Q: The target is thioredoxin from a Thermoprotei archaeon.

Target sequence: MKLLESHSDLRMFIKNNEIALIAFLDMNKANDRYFHDVLTVLERRAGYMISFAFVDIGKDSDSQALLPQGRVTPLVRLYVRGVKTFEQEGCFGEFLSDLAALKQGIKDVLKSRGYKTLF

Starting minibinder: SSEGEVIDVVVRLVDESGESRARFHLRKDASGVIIVDAEIKAKNPRRLLKYLRYLELLVEIVARR

Folding the sequences together gives this model.
Amino acid sequence: MKLLESHSDLRMFIKNNEIALIAFLDMNKANDRYFHDVLTVLERRAGYMISFAFVDIGKDSDSQALLPQGRVTPLVRLYVRGVKTFEQEGCFGEFLSDLAALKQGIKDVLKSRGYKTLF
Amino acid sequence: SSEGEVIDVVVRLVDESGESRARFHLRKDASGVIIVDAEIKAKNPRRLLKYLRYLELLVEIVARR
């Protein structure tokens, strides 16, 4: 999963990918490392159509500034043609449950926009 | 903790009618998971139906325990 380190990286990633998933994570926290693993499994299944990236807000103060104001990690955002269509703040803390919840929400949004999902 | 882990998840969906959201507040301990509270702010039935699918998922998760 690609690491993004600046507002420019975020803007370019959203612009250059038809379907972009961006996760904001603090990799100093066990819960966020766990959620990174959930997203890695999702990427293996959905990476044929969704581009995955993350921001490690625990890396430095510049990276921490990339977290949207008023949000906490783990945070997931889905952009379709540059438009934010889905956001999940927090996680359930159980691998199969977290994977199922992300799949359900993301597939519902993509199907409503005319995409065929095979993950 | 042995008293239970508090789980707080917020899901936001954005479309032409604006942003809607649902908050799921759960408690997890050694004996299982319970739904403490759920709050849904949706302006139309289609948004409500999407959030009800999340609630169905949560019920399935609880029922597996």

A: All structures and binding changes here are computed predictions, not laboratory measurements.

Q: Leu58, in the binder's helix, rests against the target's Phe92. Does the Leu58Gln mutant show enhanced predicted affinity over its parent, the starting design?

A: No, diminished, so the parent stays. Gln58 meets the target's Ala100 instead, the binder shifts, and its Ile7 also leaves the target's Phe92. A polar amide is probably a poor partner for that aromatic ring.

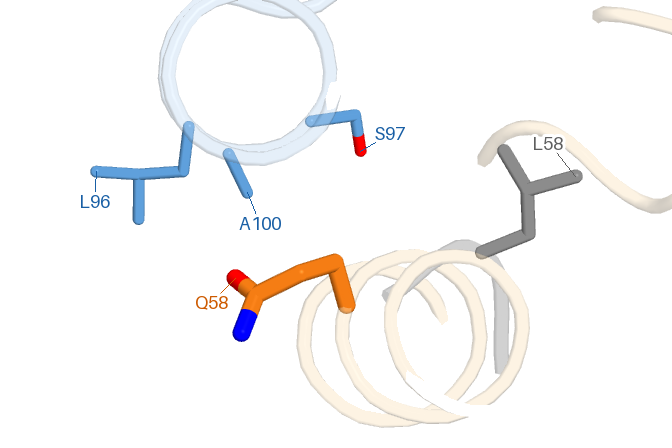
Leu58Gln near the target's Leu96, Ser97 and Ala100 (blue), with the old side chain gray, the new one orange and the old binder laid onto the new pose. The close-ups each come from a single predicted structure, whose polar contacts are dashed; some don't hold up in repeat predictions, and the text doesn't count them.

Q: Next door, the binder's Leu57 touches the target's Ala100 and Ala101. Is Leu57Ile expected to keep, gain or lose binding?

A: It is likely to gain binding, and becomes the parent. Ile57 keeps both alanines and adds the target's Ser97, while the binder's Phe24 reaches the target's Phe92. Branching closer to the backbone may fit these small residues more snugly.

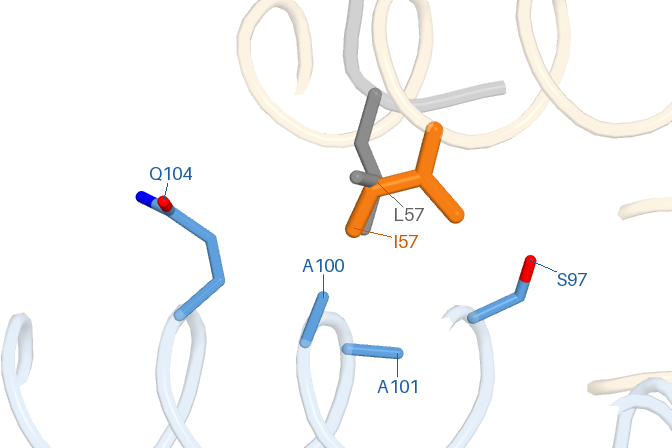
Leu57Ile with the target's Ser97, Ala100, Ala101 and Gln104.

Q: Ser1, at the binder's tip, has no lasting contact with the target. Is Ser1Val harmful or helpful to the complex?

A: Neither; it is predicted to be roughly neutral and is not kept. Val1 finds no partner either, which leaves some reshuffling around the target's Phe92 unexplained.

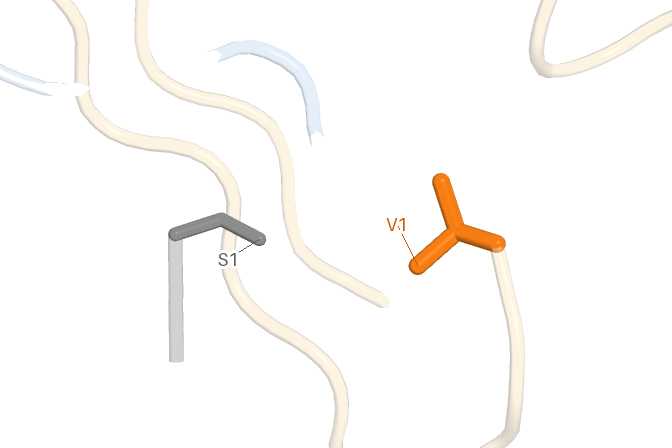
Ser1Val, with the old binder laid onto the new pose and no target residue near enough to draw.

Q: Arg64, late in the binder's helix, forms a salt bridge with the target's Glu94 and a hydrogen bond to its Ser97. Does Arg64Asn make a better or a worse binder?

A: A worse one, by prediction, so arginine stays. Asn64 loses both interactions, presumably because it is uncharged and too short to reach.

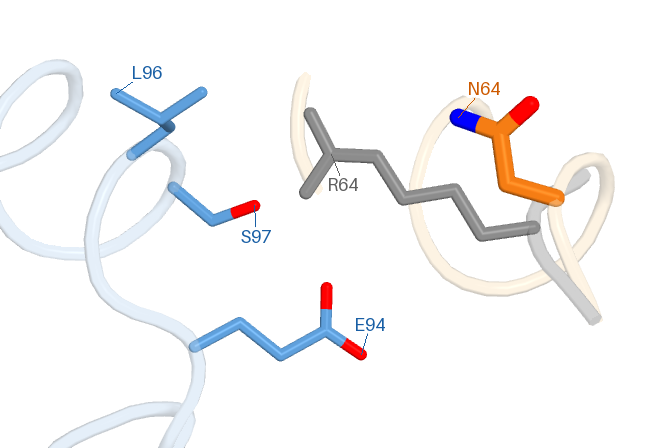
Arg64Asn with the target's Glu94, Leu96 and Ser97.

Q: Val14, in the binder's first strand, touches the target's Thr85 and pairs with it backbone to backbone. Its backbone also bonds to the target's Arg113. Does Val14Ile enhance affinity over the parent?

A: Yes, modelled affinity is enhanced, and this is the new parent. Ile14 preserves the Thr85 contacts and also lies against the target's Lys84, though the Arg113 bond is absent here. The extra carbon probably covers more surface while retaining the beta-branched shape that strands favor.

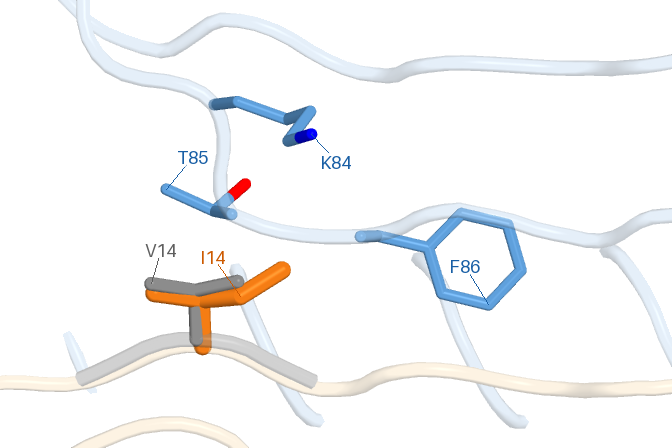
Val14Ile with the target's Lys84, Thr85 and Phe86.

Q: Tyr54, in the binder's helix, sits against the target's Ala101 and Gln104. Should Tyr54Phe keep, gain or lose binding?

A: It is expected to keep it, and the parent is unchanged. Phe54 touches the target's Phe92, Ser97 and Ala101, while the binder's Arg12 loses its salt bridge to the target's Glu89. Gains and losses may cancel, and the hydroxyl seems dispensable.

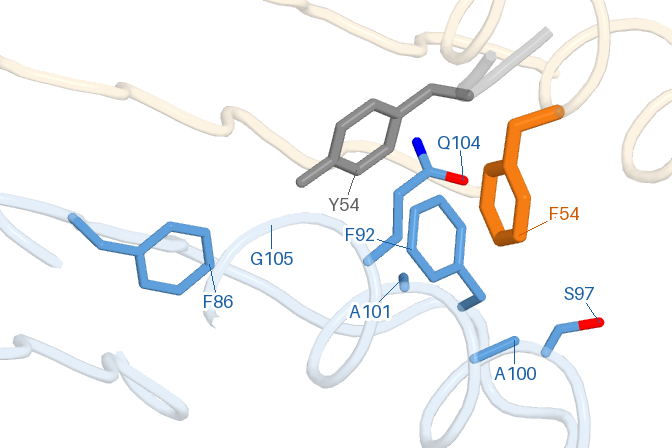
Tyr54Phe among target residues including Phe92, Ser97, Ala101 and Gln104.

Q: Asp8, in the binder's first strand, only grazes the target's Glu89 and Gly90. Is Asp8Gly harmful or helpful?

A: Very harmful in the prediction, and it is dropped. Gly8 just brushes the target's Cys91, and the binder's helix loses contacts with the target's Ser97 and Ala100. The faint contacts at position 8 don't explain so large a loss. Flexible glycine may loosen the strand that aligns the binder.

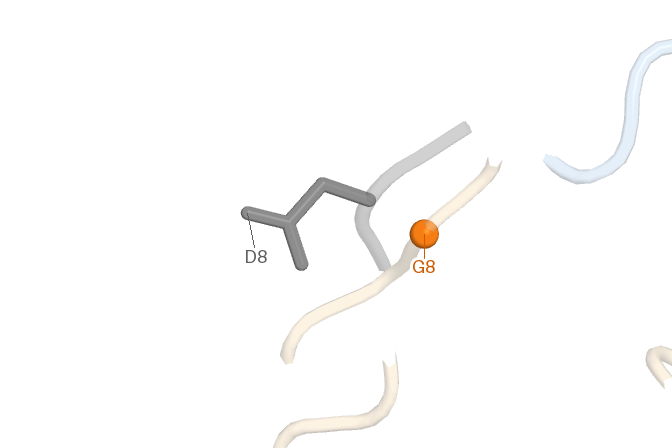
Asp8Gly, with no target residue close enough to show.

Q: Leu26, in the binder's second strand, contacts the target's Phe92. Does Leu26Phe give a better or a worse binder?

A: Neither; predicted binding stays comparable, and leucine remains. Phe26 has no consistent target contact, but the binder's Ile57 now reaches the target's Phe92, which may compensate.

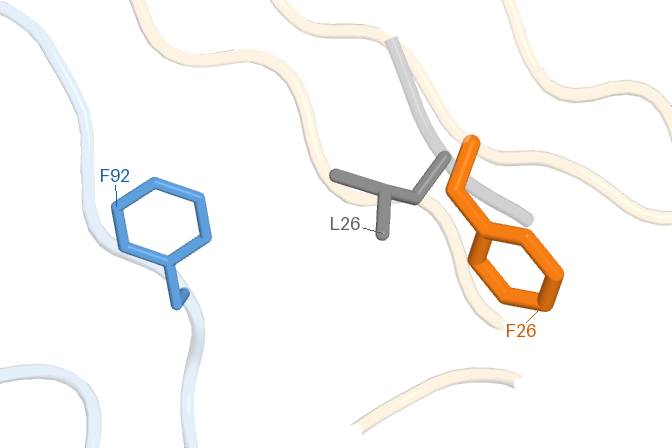
Leu26Phe with the target's Phe92.

Q: Back to the binder's Leu58, against the target's Phe92. Does Leu58Met show enhanced affinity?

A: No, computed affinity is comparable, so the parent stands. Met58 holds the same contact. Set beside the glutamine mutant, this suggests that a nonpolar side chain matters more here than its exact shape.

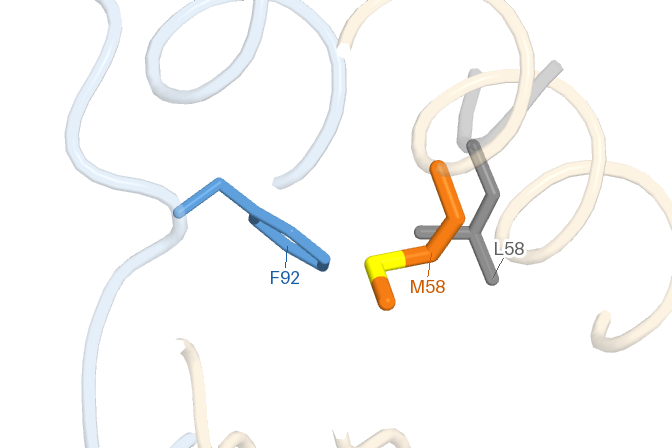
Leu58Met with the target's Phe92.

Q: Val11, in the binder's first strand, lies on the target's Phe86 and Gln88. Is Val11Ile expected to keep, gain or lose binding?

A: It is likely to keep it, and valine stays. Ile11 touches the same residues, so the added carbon apparently finds little more to cover.

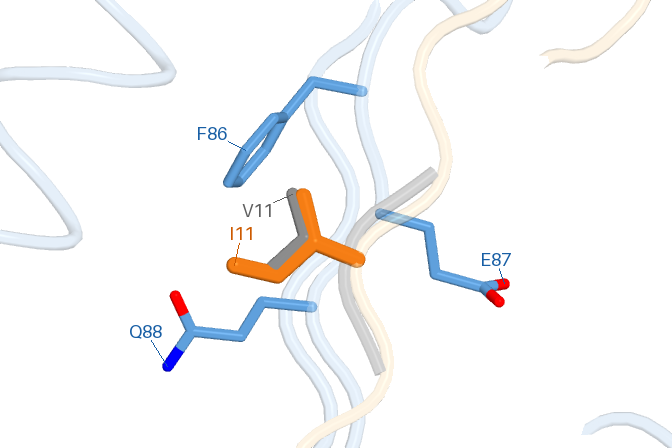
Val11Ile with the target's Phe86, Glu87 and Gln88.

Q: Lys50, in the binder's helix, leans on the target's Asp108. Is Lys50Leu harmful or helpful?

A: It is predicted to be helpful, and becomes the parent. Leu50 spans the target's Gln104, Gly105 and Asp108, and the binder's Ile57 picks up the target's Phe92. Glycine has no side chain, so it probably leaves a hollow in the target's helix that leucine can fill. The lysine shows no salt bridge to Asp108, so losing its charge may cost little.

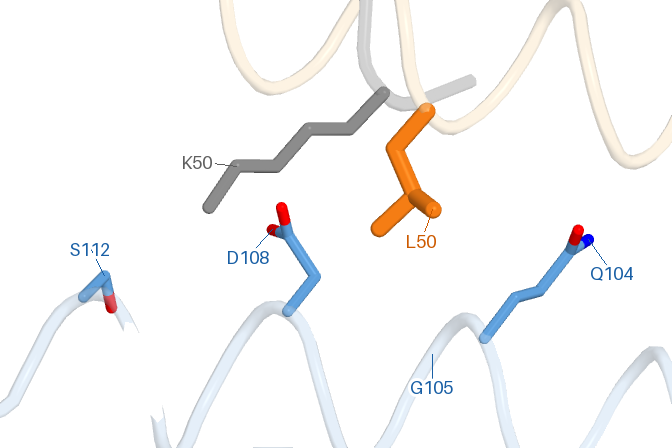
Lys50Leu with the target's Gln104, Gly105, Asp108 and Ser112.

Q: Arg53, in the binder's helix, lies along the target's Gln104. Does Arg53Gln make the binder better or worse?

A: Neither; it is modelled as comparable and is not adopted. Gln53 only skims Gln104. The binder's Arg46 loses a hydrogen bond to the backbone of the target's Asp108, and the binder's Leu50 loses some packing, at no evident cost.

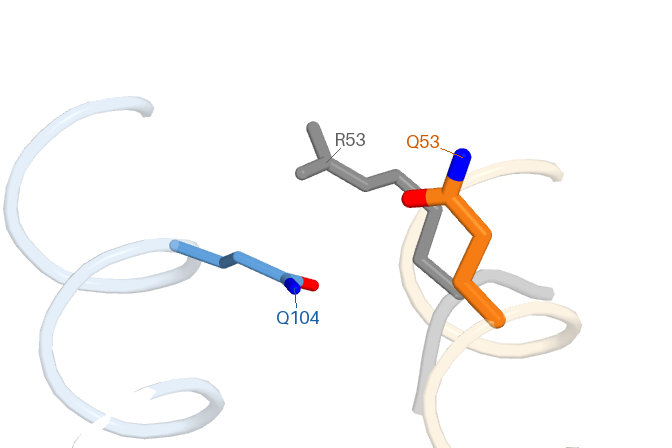
Arg53Gln with the target's Gln104.

Q: Does Arg53Leu, a nonpolar swap of that same arginine, enhance affinity?

A: No, predicted affinity is comparable, and the parent stays. Leu53 hardly reaches the target's Gln104, so it probably buries little of its hydrophobic surface against the target.

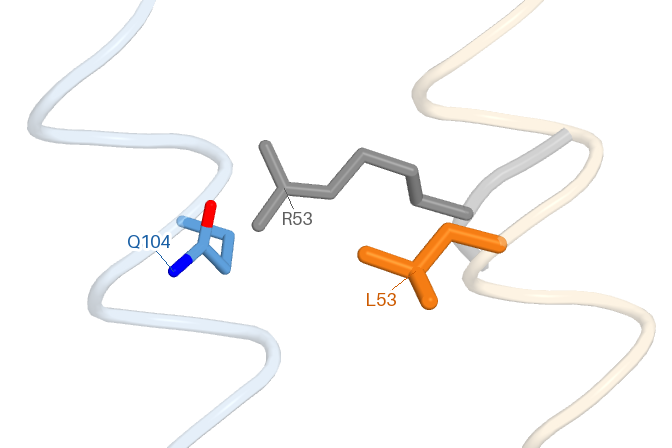
Arg53Leu with the target's Gln104.

Q: In this parent, the binder's Asp8 lightly brushes the target's Glu89, Gly90 and Cys91. Should Asp8Thr keep, gain or lose binding?

A: It is expected to keep it, and aspartate remains. Thr8 makes the same faint contacts. The negative charge thus seems unnecessary, which supports the idea that glycine's problem is backbone flexibility.

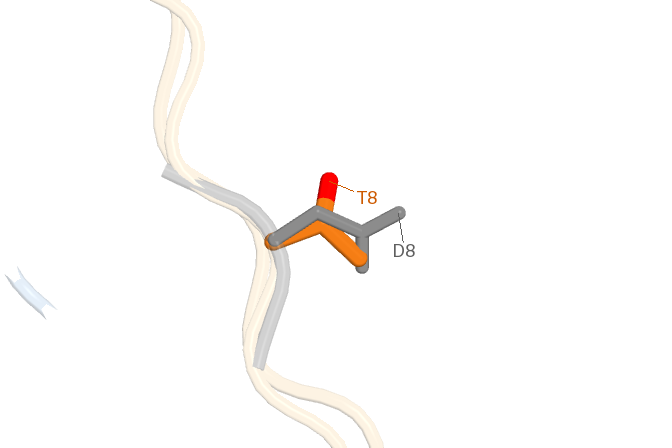
Asp8Thr, with no target residue near enough to draw.

Q: Ile57, in the binder's helix, now nestles against the target's Phe92, Ser97 and Ala101. Is Ile57Arg harmful or helpful?

A: It is predicted to be very harmful, so isoleucine stays. Arg57 gives up those contacts and touches only the target's Ala100. A long, charged side chain probably cannot settle into this close, largely nonpolar patch.

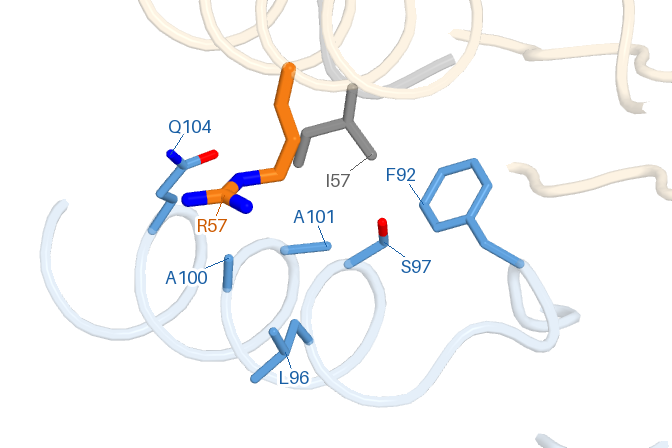
Ile57Arg among target residues including Phe92, Ser97, Ala100 and Ala101.

Q: A helical turn along, the binder's Ile61 touches the target's Phe92, Glu94 and Ser97. Does Ile61Phe give a better or a worse binder?

A: A worse one in the prediction, and it is dropped. Phe61 retains only Glu94, and a new hydrogen bond from the binder's Tyr54 to the target's Gln88 does not make up the difference. The rigid ring may be too bulky for the space.

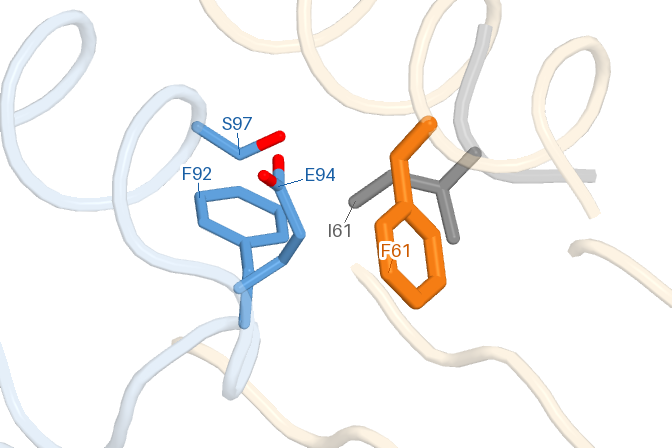
Ile61Phe with the target's Phe92, Glu94 and Ser97.

Q: Asp15, in the loop after the binder's first strand, is in marginal contact with the target's Arg113. Does Asp15Glu show enhanced affinity?

A: No, computed affinity is diminished, and the parent stands. Glu15 carries the same charge but has no stable target contact. Losing so faint a touch doesn't readily explain the result.

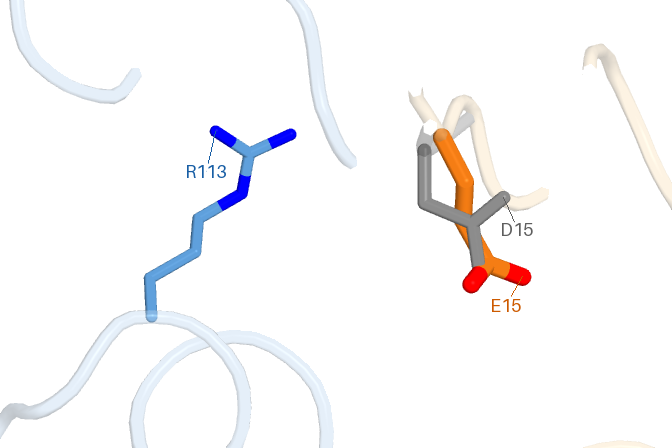
Asp15Glu with the target's Arg113.

Q: Returning to the binder's Arg53, against the target's Gln104, is Arg53Thr expected to keep, gain or lose binding?

A: It is likely to keep it, and is not carried forward. Thr53 scarcely meets Gln104, and the binder's Arg46 again loses its bond to the backbone of the target's Asp108. With glutamine, leucine and threonine all tolerated, position 53 appears peripheral.

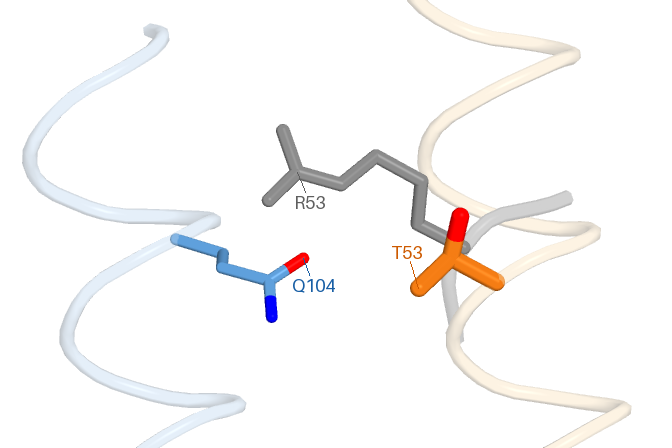
Arg53Thr with the target's Gln104.

Q: Which design is best overall?

A: The one carrying Val14Ile, Lys50Leu and Leu57Ile. It is predicted to bind far better than the starting design, with a confidently modelled interface.

Its sequence: SSEGEVIDVVVRLIDESGESRARFHLRKDASGVIIVDAEIKAKNPRRLLLYLRYLEILVEIVARR

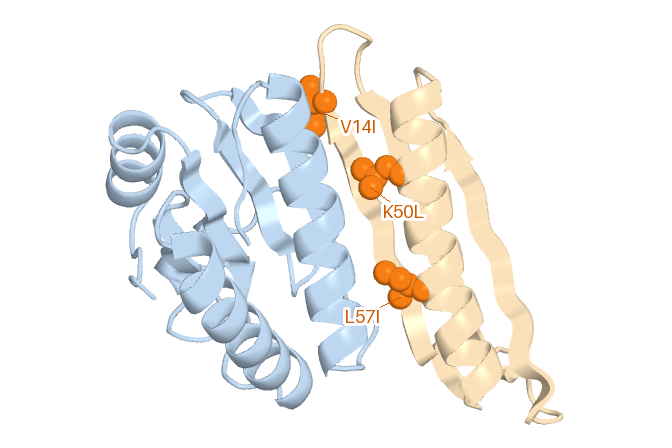
The whole final complex, with the target pale blue, the binder pale orange and the binder's Ile14, Leu50 and Ile57 side chains as orange spheres.

Q: What does this target want from a binder?

A: The predictions favor a binder strand paired with the target's strand, with backbone hydrogen bonds from the binder's Val10, Arg12 and Ile14 to the target's Glu89, Glu87 and Thr85. Arg12 also forms salt bridges with those glutamates. The binder's nonpolar Val11 and Leu13 cover the target's Phe86, and isoleucine is preferred to valine at position 14.

They also favor a hydrophobic cluster around the target's Phe92, supplied by the binder's Ile7, Val9, Tyr54, Ile57, Leu58 and Ile61. Isoleucine suits 57 and 61, leucine or methionine suits 58, and tyrosine or phenylalanine suits 54. Leucine at binder position 50 suits the surface around the target's Gly105. Positive charges flank this core, with the binder's Arg46 and Arg47 at the target's Asp108, and the binder's Arg64 and Arg65 at the target's Glu94.

Binder positions 1 and 53 look permissive. The predictions argue against a polar amide at 58, arginine at 57, a bulky ring at 61, a short neutral side chain at 64, a longer acid at 15, and glycine in the strand at 8.